User: The target is a bacterial DUF2442 domain-containing protein: MLHVTFASHLGGHRLHLCFNDGTAGDIDLATNLDGPIFEPLRNVEYFANFDLSGPTLEWPNGADFAPEYLRDLVLDSASVTHADG

The starting antibody Fv has heavy (HC) and light (LC) chains, each numbered sequentially: VH: QVQLQQSGAELARPGASVKLSCKASGYDVLLQPMQWLKQRPGQGLEWIGAIVMSHGITKFTQKFKDKATLTADKSSTTAYMQLSSLASEDSAVYYCARASGGVVFGAYWGQGTTLTVSS VL: QAVVTQESALTTSPGETVTLTCRSSTGAVTKKNFVNWVQEKPDHLFTGLIGGTSNREPGVPARFSGSLIGDKAALIITGAQTEDEAIYFCALQYNQLWVFGGGTKLTVL

All structures and binding effects here are computed, not measured. Is binding impaired by HC Leu31Arg with HC His55Asn?

Advisor: Yes, it's predicted to be impaired. HC Arg31 keeps the backbone hydrogen bond to target His16 but stops packing against it. HC Asn55 only grazes target Leu10, His16 and Asp26, losing histidine's packing and its bond to Asp26. Either edit could be responsible.

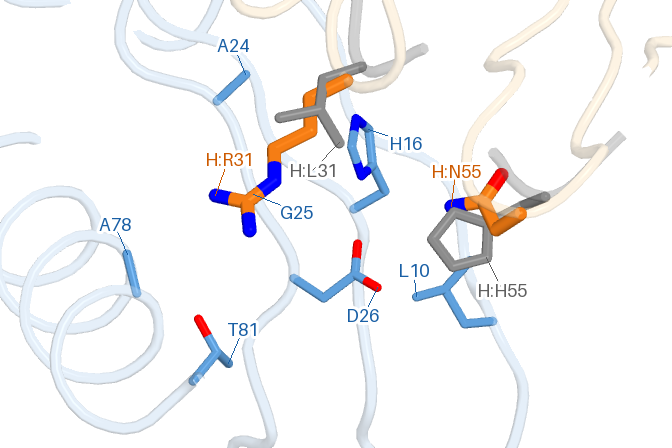
HC Leu31Arg and His55Asn, with old side chains gray, new ones orange, and target residues, including Leu10, His16 and Asp26, blue. These views use one predicted model apiece and draw its polar contacts as dashes; only those that persist from model to model count as bonds in the text.

User: What does HC Leu31Phe do to affinity?

Advisor: It reduces predicted affinity. The ring keeps this CDR-H1 position's contacts with target His16 but trades Ala24 for Thr81. Leucine may simply fit this patch better.

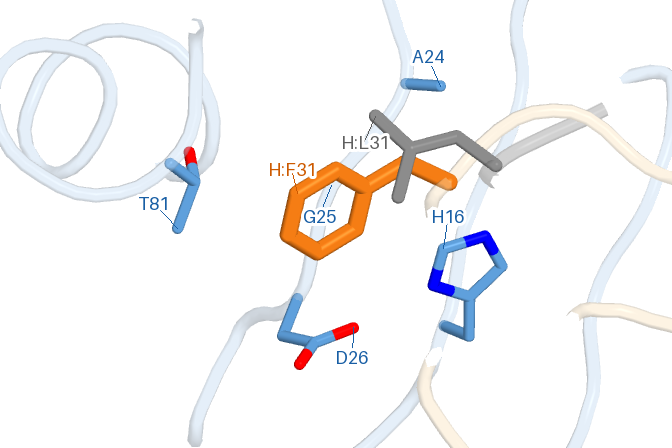
HC Leu31Phe near target His16, Ala24 and Thr81.

User: HC Pro33Val: good idea or bad idea for binding?

Advisor: Bad idea; predicted binding drops sharply. HC Pro33 rests against target Phe6 and Cys18, and its rigid ring may also shape CDR-H1. The variant cannot be placed reliably, so its contacts are unknown.

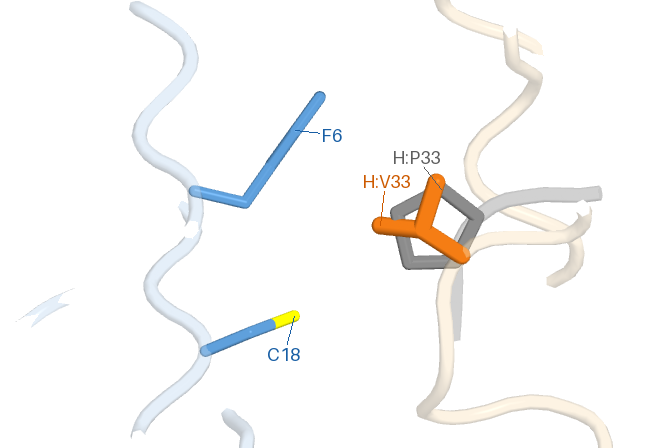
HC Pro33Val near target Phe6 and Cys18.

User: Is binding impaired by LC Lys32Asp?

Advisor: Not at all; it's predicted to be enhanced, making this the current lead. This CDR-L1 residue moves its packing from target Ser53 to Gly54. Elsewhere, LC Gln93 gains a hydrogen bond to target Thr5's backbone, while HC Gly102 loses its bond to target Asn20. A shorter, acidic side chain may seat the light chain better.

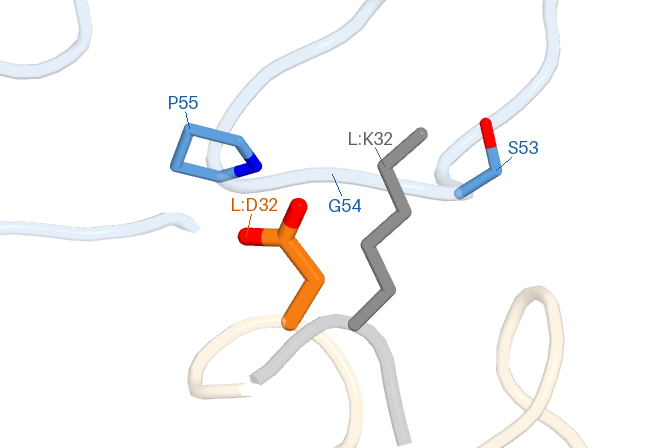
LC Lys32Asp near target Ser53, Gly54 and Pro55.

User: What do HC Asp28Ser and HC Gly102Ala do to affinity?

Advisor: They're expected to reduce it. HC Ser28 loses aspartate's faint contact with target Gly22, while HC Ala102 restores the backbone bond to target Asn20. These contacts don't clearly explain the decline.

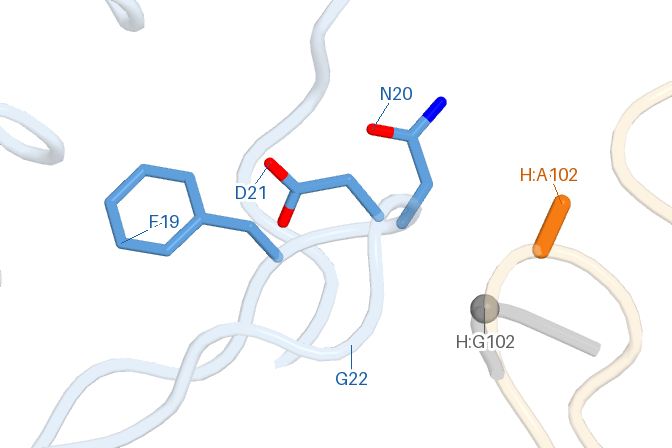
HC Gly102Ala near target Phe19, Asn20, Asp21 and Gly22.

User: Is HC Gln32Phe a good idea for binding?

Advisor: No, modelled binding drops steeply. Glutamine hydrogen-bonds to target Gly22's backbone; phenylalanine cannot, and lies against Cys18, Gly22 and Ala24 instead. The binder shifts, separating HC Pro33 from target Cys18 and breaking LC Gln93's bond to target Thr5. The added packing apparently cannot compensate.

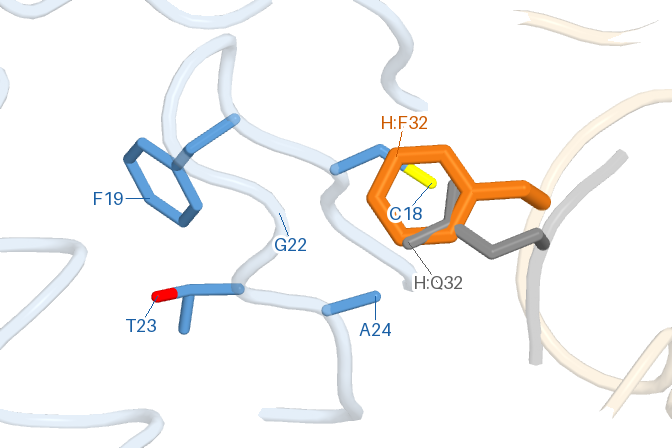
HC Gln32Phe near target Cys18, Gly22 and Ala24.

User: Does HC Val103Pro impair binding?

Advisor: Yes, in the prediction. This CDR-H3 valine has no lasting target contact. Proline brushes target Asn20, and HC Gly101 gains a backbone bond to target Gly22. Those gains don't explain the loss; proline may constrain the loop unfavorably.

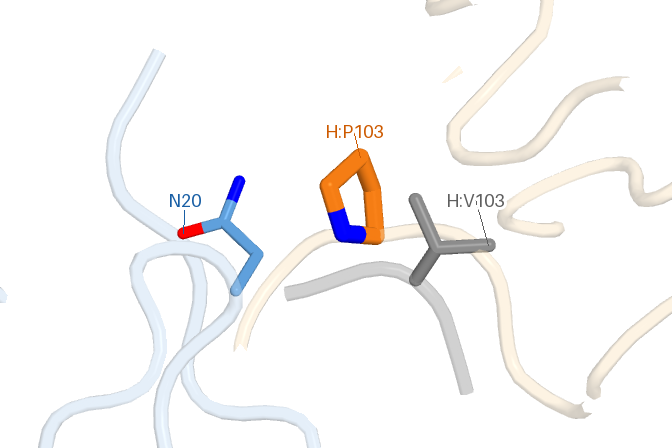
HC Val103Pro near target Asn20.

User: What does HC Leu31Arg alone do to affinity?

Advisor: It lowers computed affinity. Arginine retains leucine's contacts with target His16, and adds packing against Ala24 and a hydrogen bond to its backbone. The cost may lie in confining a flexible, charged side chain.

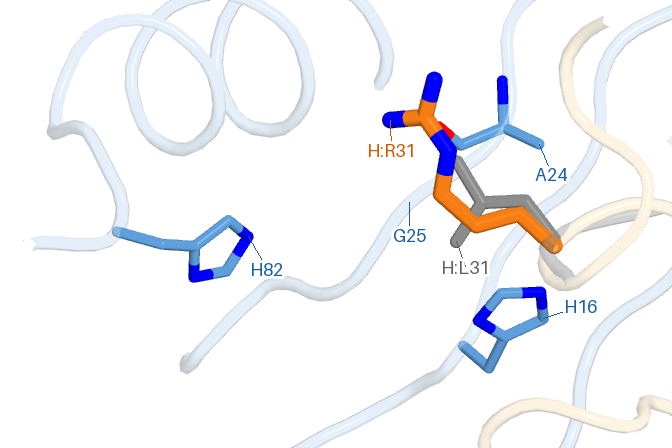
HC Leu31Arg near target His16 and Ala24.

User: HC Leu31Met with HC Pro33Ser: good or bad for binding?

Advisor: Bad; predicted binding falls sharply. The original pair contacts target His16, Phe6 and Cys18, whereas the variant finds no dependable placement. This echoes HC Pro33Val and suggests losing proline matters, though methionine could contribute.

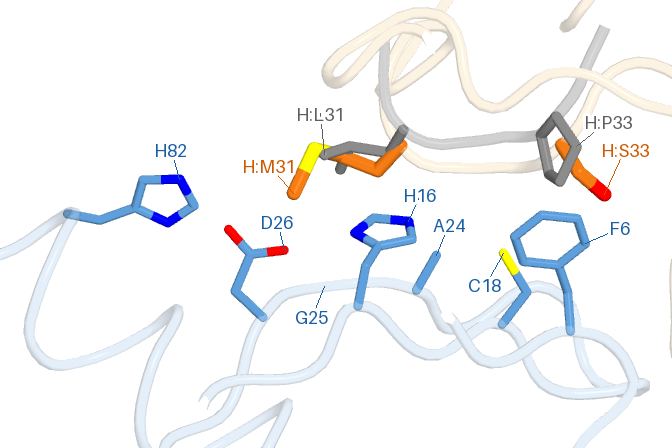
HC Leu31Met and Pro33Ser near target Phe6, His16 and Cys18.

User: Is binding impaired by HC Val104Ala?

Advisor: No, it's predicted to be roughly preserved. Neither side chain steadily engages the target, so trimming this CDR-H3 residue probably costs little. The current lead keeps valine.

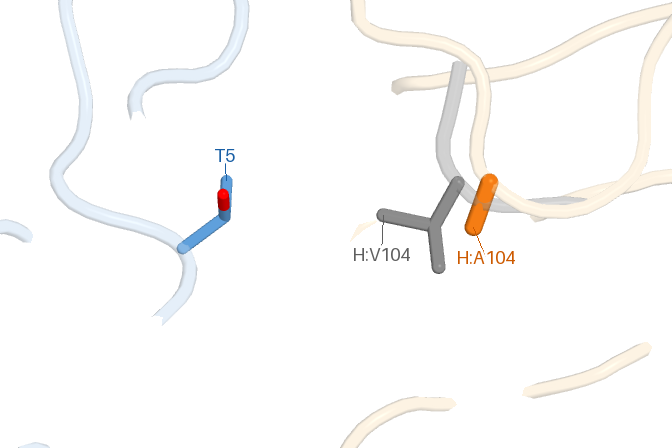
HC Val104Ala with target Thr5.

User: How does HC Gly102Val affect affinity?

Advisor: It reduces modelled affinity. Glycine skims target Phe19 through Gly22, while valine, like alanine earlier, forms a backbone bond with Asn20. Both variants fare worse despite that bond, so glycine's small size or flexibility may matter more.

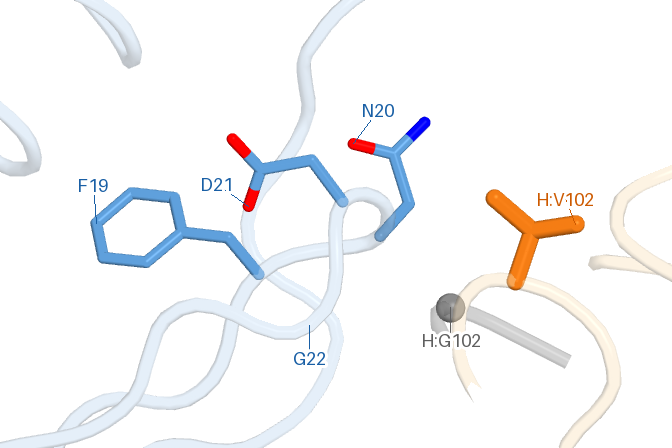
HC Gly102Val near target Phe19, Asn20, Asp21 and Gly22.

User: HC Gly101Tyr with HC Phe105Gln: good idea or bad?

Advisor: Good idea; predicted affinity rises, and both edits join the current lead. Where glycine only grazes target Asp21 and Gly22, HC Tyr101 packs against target Thr5 and Asn20. HC Gln105 meets target Gly22, whereas phenylalanine has no stable contact, and HC Val104 now reaches target Asp21. Broader CDR-H3 contact probably helps, but neither edit can be credited alone.

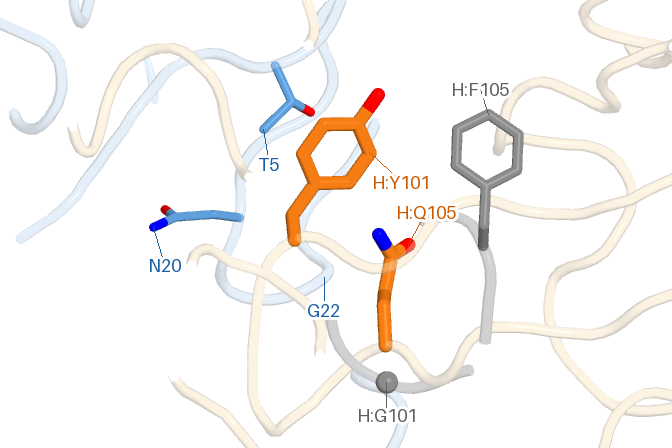
HC Gly101Tyr and Phe105Gln near target Thr5, Asn20 and Gly22, with the old binder overlaid on the new pose.

User: Is binding impaired by HC Asp28Lys with LC Asn95Trp?

Advisor: Yes, the predicted loss is large. In CDR-L3, LC Asn95 hydrogen-bonds to target Asp51 and Leu52's backbone, and packs against Leu52. Tryptophan merely rests against Asp51. HC Lys28 skims target Gly22 through Ala24, where aspartate has no steady contact. The lost bonds are the likelier cause, though the edits aren't separated.

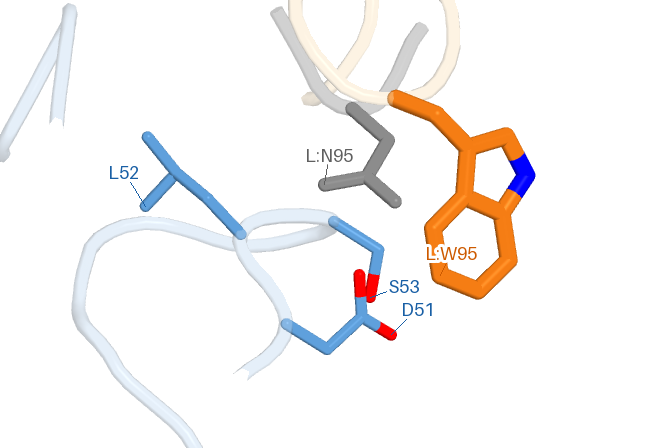
LC Asn95Trp near target Asp51, Leu52 and Ser53.

User: What does HC Gln32Ser do to affinity?

Advisor: It greatly reduces predicted affinity. Serine loses the bond to target Gly22 and only brushes Cys18. HC Tyr101 also loses its packing with target Asn20, as does HC Val104 with target Asp21. With both serine and phenylalanine faring badly, this position seems to need glutamine's reach and polarity together.

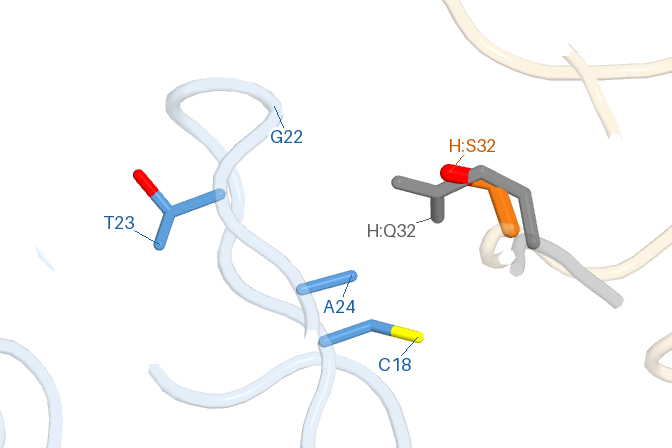
HC Gln32Ser near target Cys18 and Gly22.

User: LC Asp32His with LC Gln96Asn: good or bad for binding?

Advisor: Bad; computed binding drops steeply. LC His32 keeps contact with target Gly54 and adds Pro55, but lacks aspartate's hydrogen bond to target His3. The shorter LC Asn96 retains glutamine's contacts with target Ala7 and Leu52 but loses Phe6. Either loss could matter.

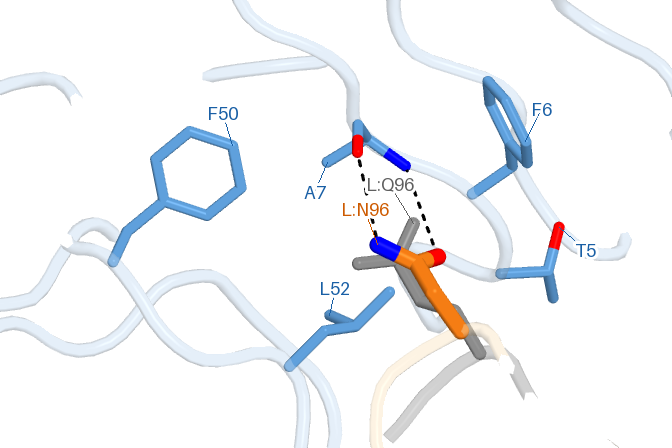
LC Gln96Asn near target Phe6, Ala7 and Leu52.

User: Does HC Ile57Thr impair binding?

Advisor: No, it's predicted to enhance it, and this variant becomes the current lead. In CDR-H2, isoleucine packs against target Ser8 and Leu10. Threonine gives up Leu10 but adds a hydrogen bond to Ser8, plausibly a better match for that polar side chain. HC His55 also gains packing against target Asp26, and HC Gln105 bonds to target Phe19's backbone.

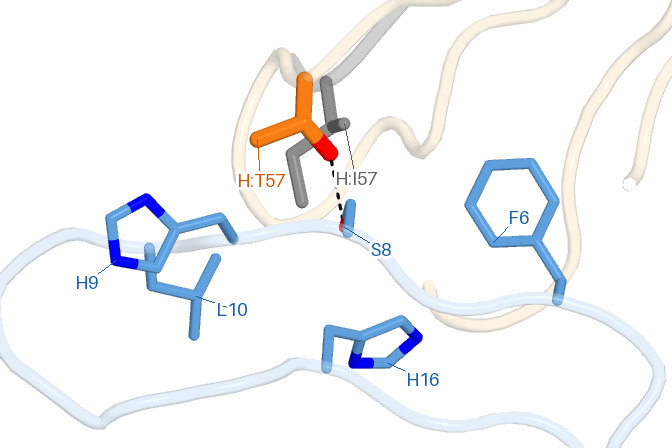
HC Ile57Thr near target Ser8 and Leu10.

User: Which design is best overall?

Advisor: The one carrying LC Lys32Asp and HC Ile57Thr, Gly101Tyr and Phe105Gln. It is predicted to bind far better than the start, with a confidently modelled interface.

Its sequence is: VH: QVQLQQSGAELARPGASVKLSCKASGYDVLLQPMQWLKQRPGQGLEWIGAIVMSHGTTKFTQKFKDKATLTADKSSTTAYMQLSSLASEDSAVYYCARASYGVVQGAYWGQGTTLTVSS VL: QAVVTQESALTTSPGETVTLTCRSSTGAVTKDNFVNWVQEKPDHLFTGLIGGTSNREPGVPARFSGSLIGDKAALIITGAQTEDEAIYFCALQYNQLWVFGGGTKLTVL

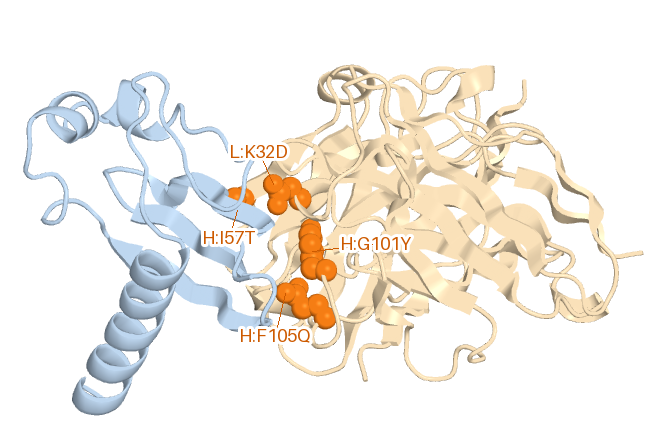
The final complex, with the target pale blue, the binder pale orange and side chains that differ from the start as orange spheres.

User: What does this target want from a binder?

Advisor: The predictions favor compact, nonpolar side chains around target Phe6 and His16, supplied by HC Leu31, Pro33 and Val52. They also favor polar groups that reach the target's backbone: HC Gln32 to Gly22, HC Gln105 to Phe19, LC Gln93 to Thr5, LC Asn95 to Leu52, and HC Lys59 and LC Gln96 to Ala7.

Target Ser8, Asp26 and His3 take hydrogen-bonding partners in HC Thr57, HC His55 and LC Asp32, respectively. The aromatic HC Tyr101 and LC Phe34 pack around target Thr5.

The predictions disfavor replacing HC Pro33 or Gln32, putting arginine or phenylalanine at HC 31, enlarging HC Gly102, or placing proline at HC 103. Paired edits also suggest caution at HC His55 and LC Asp32, Asn95 and Gln96. An extra contact does not guarantee better predicted binding, especially when it displaces an existing hydrogen bond.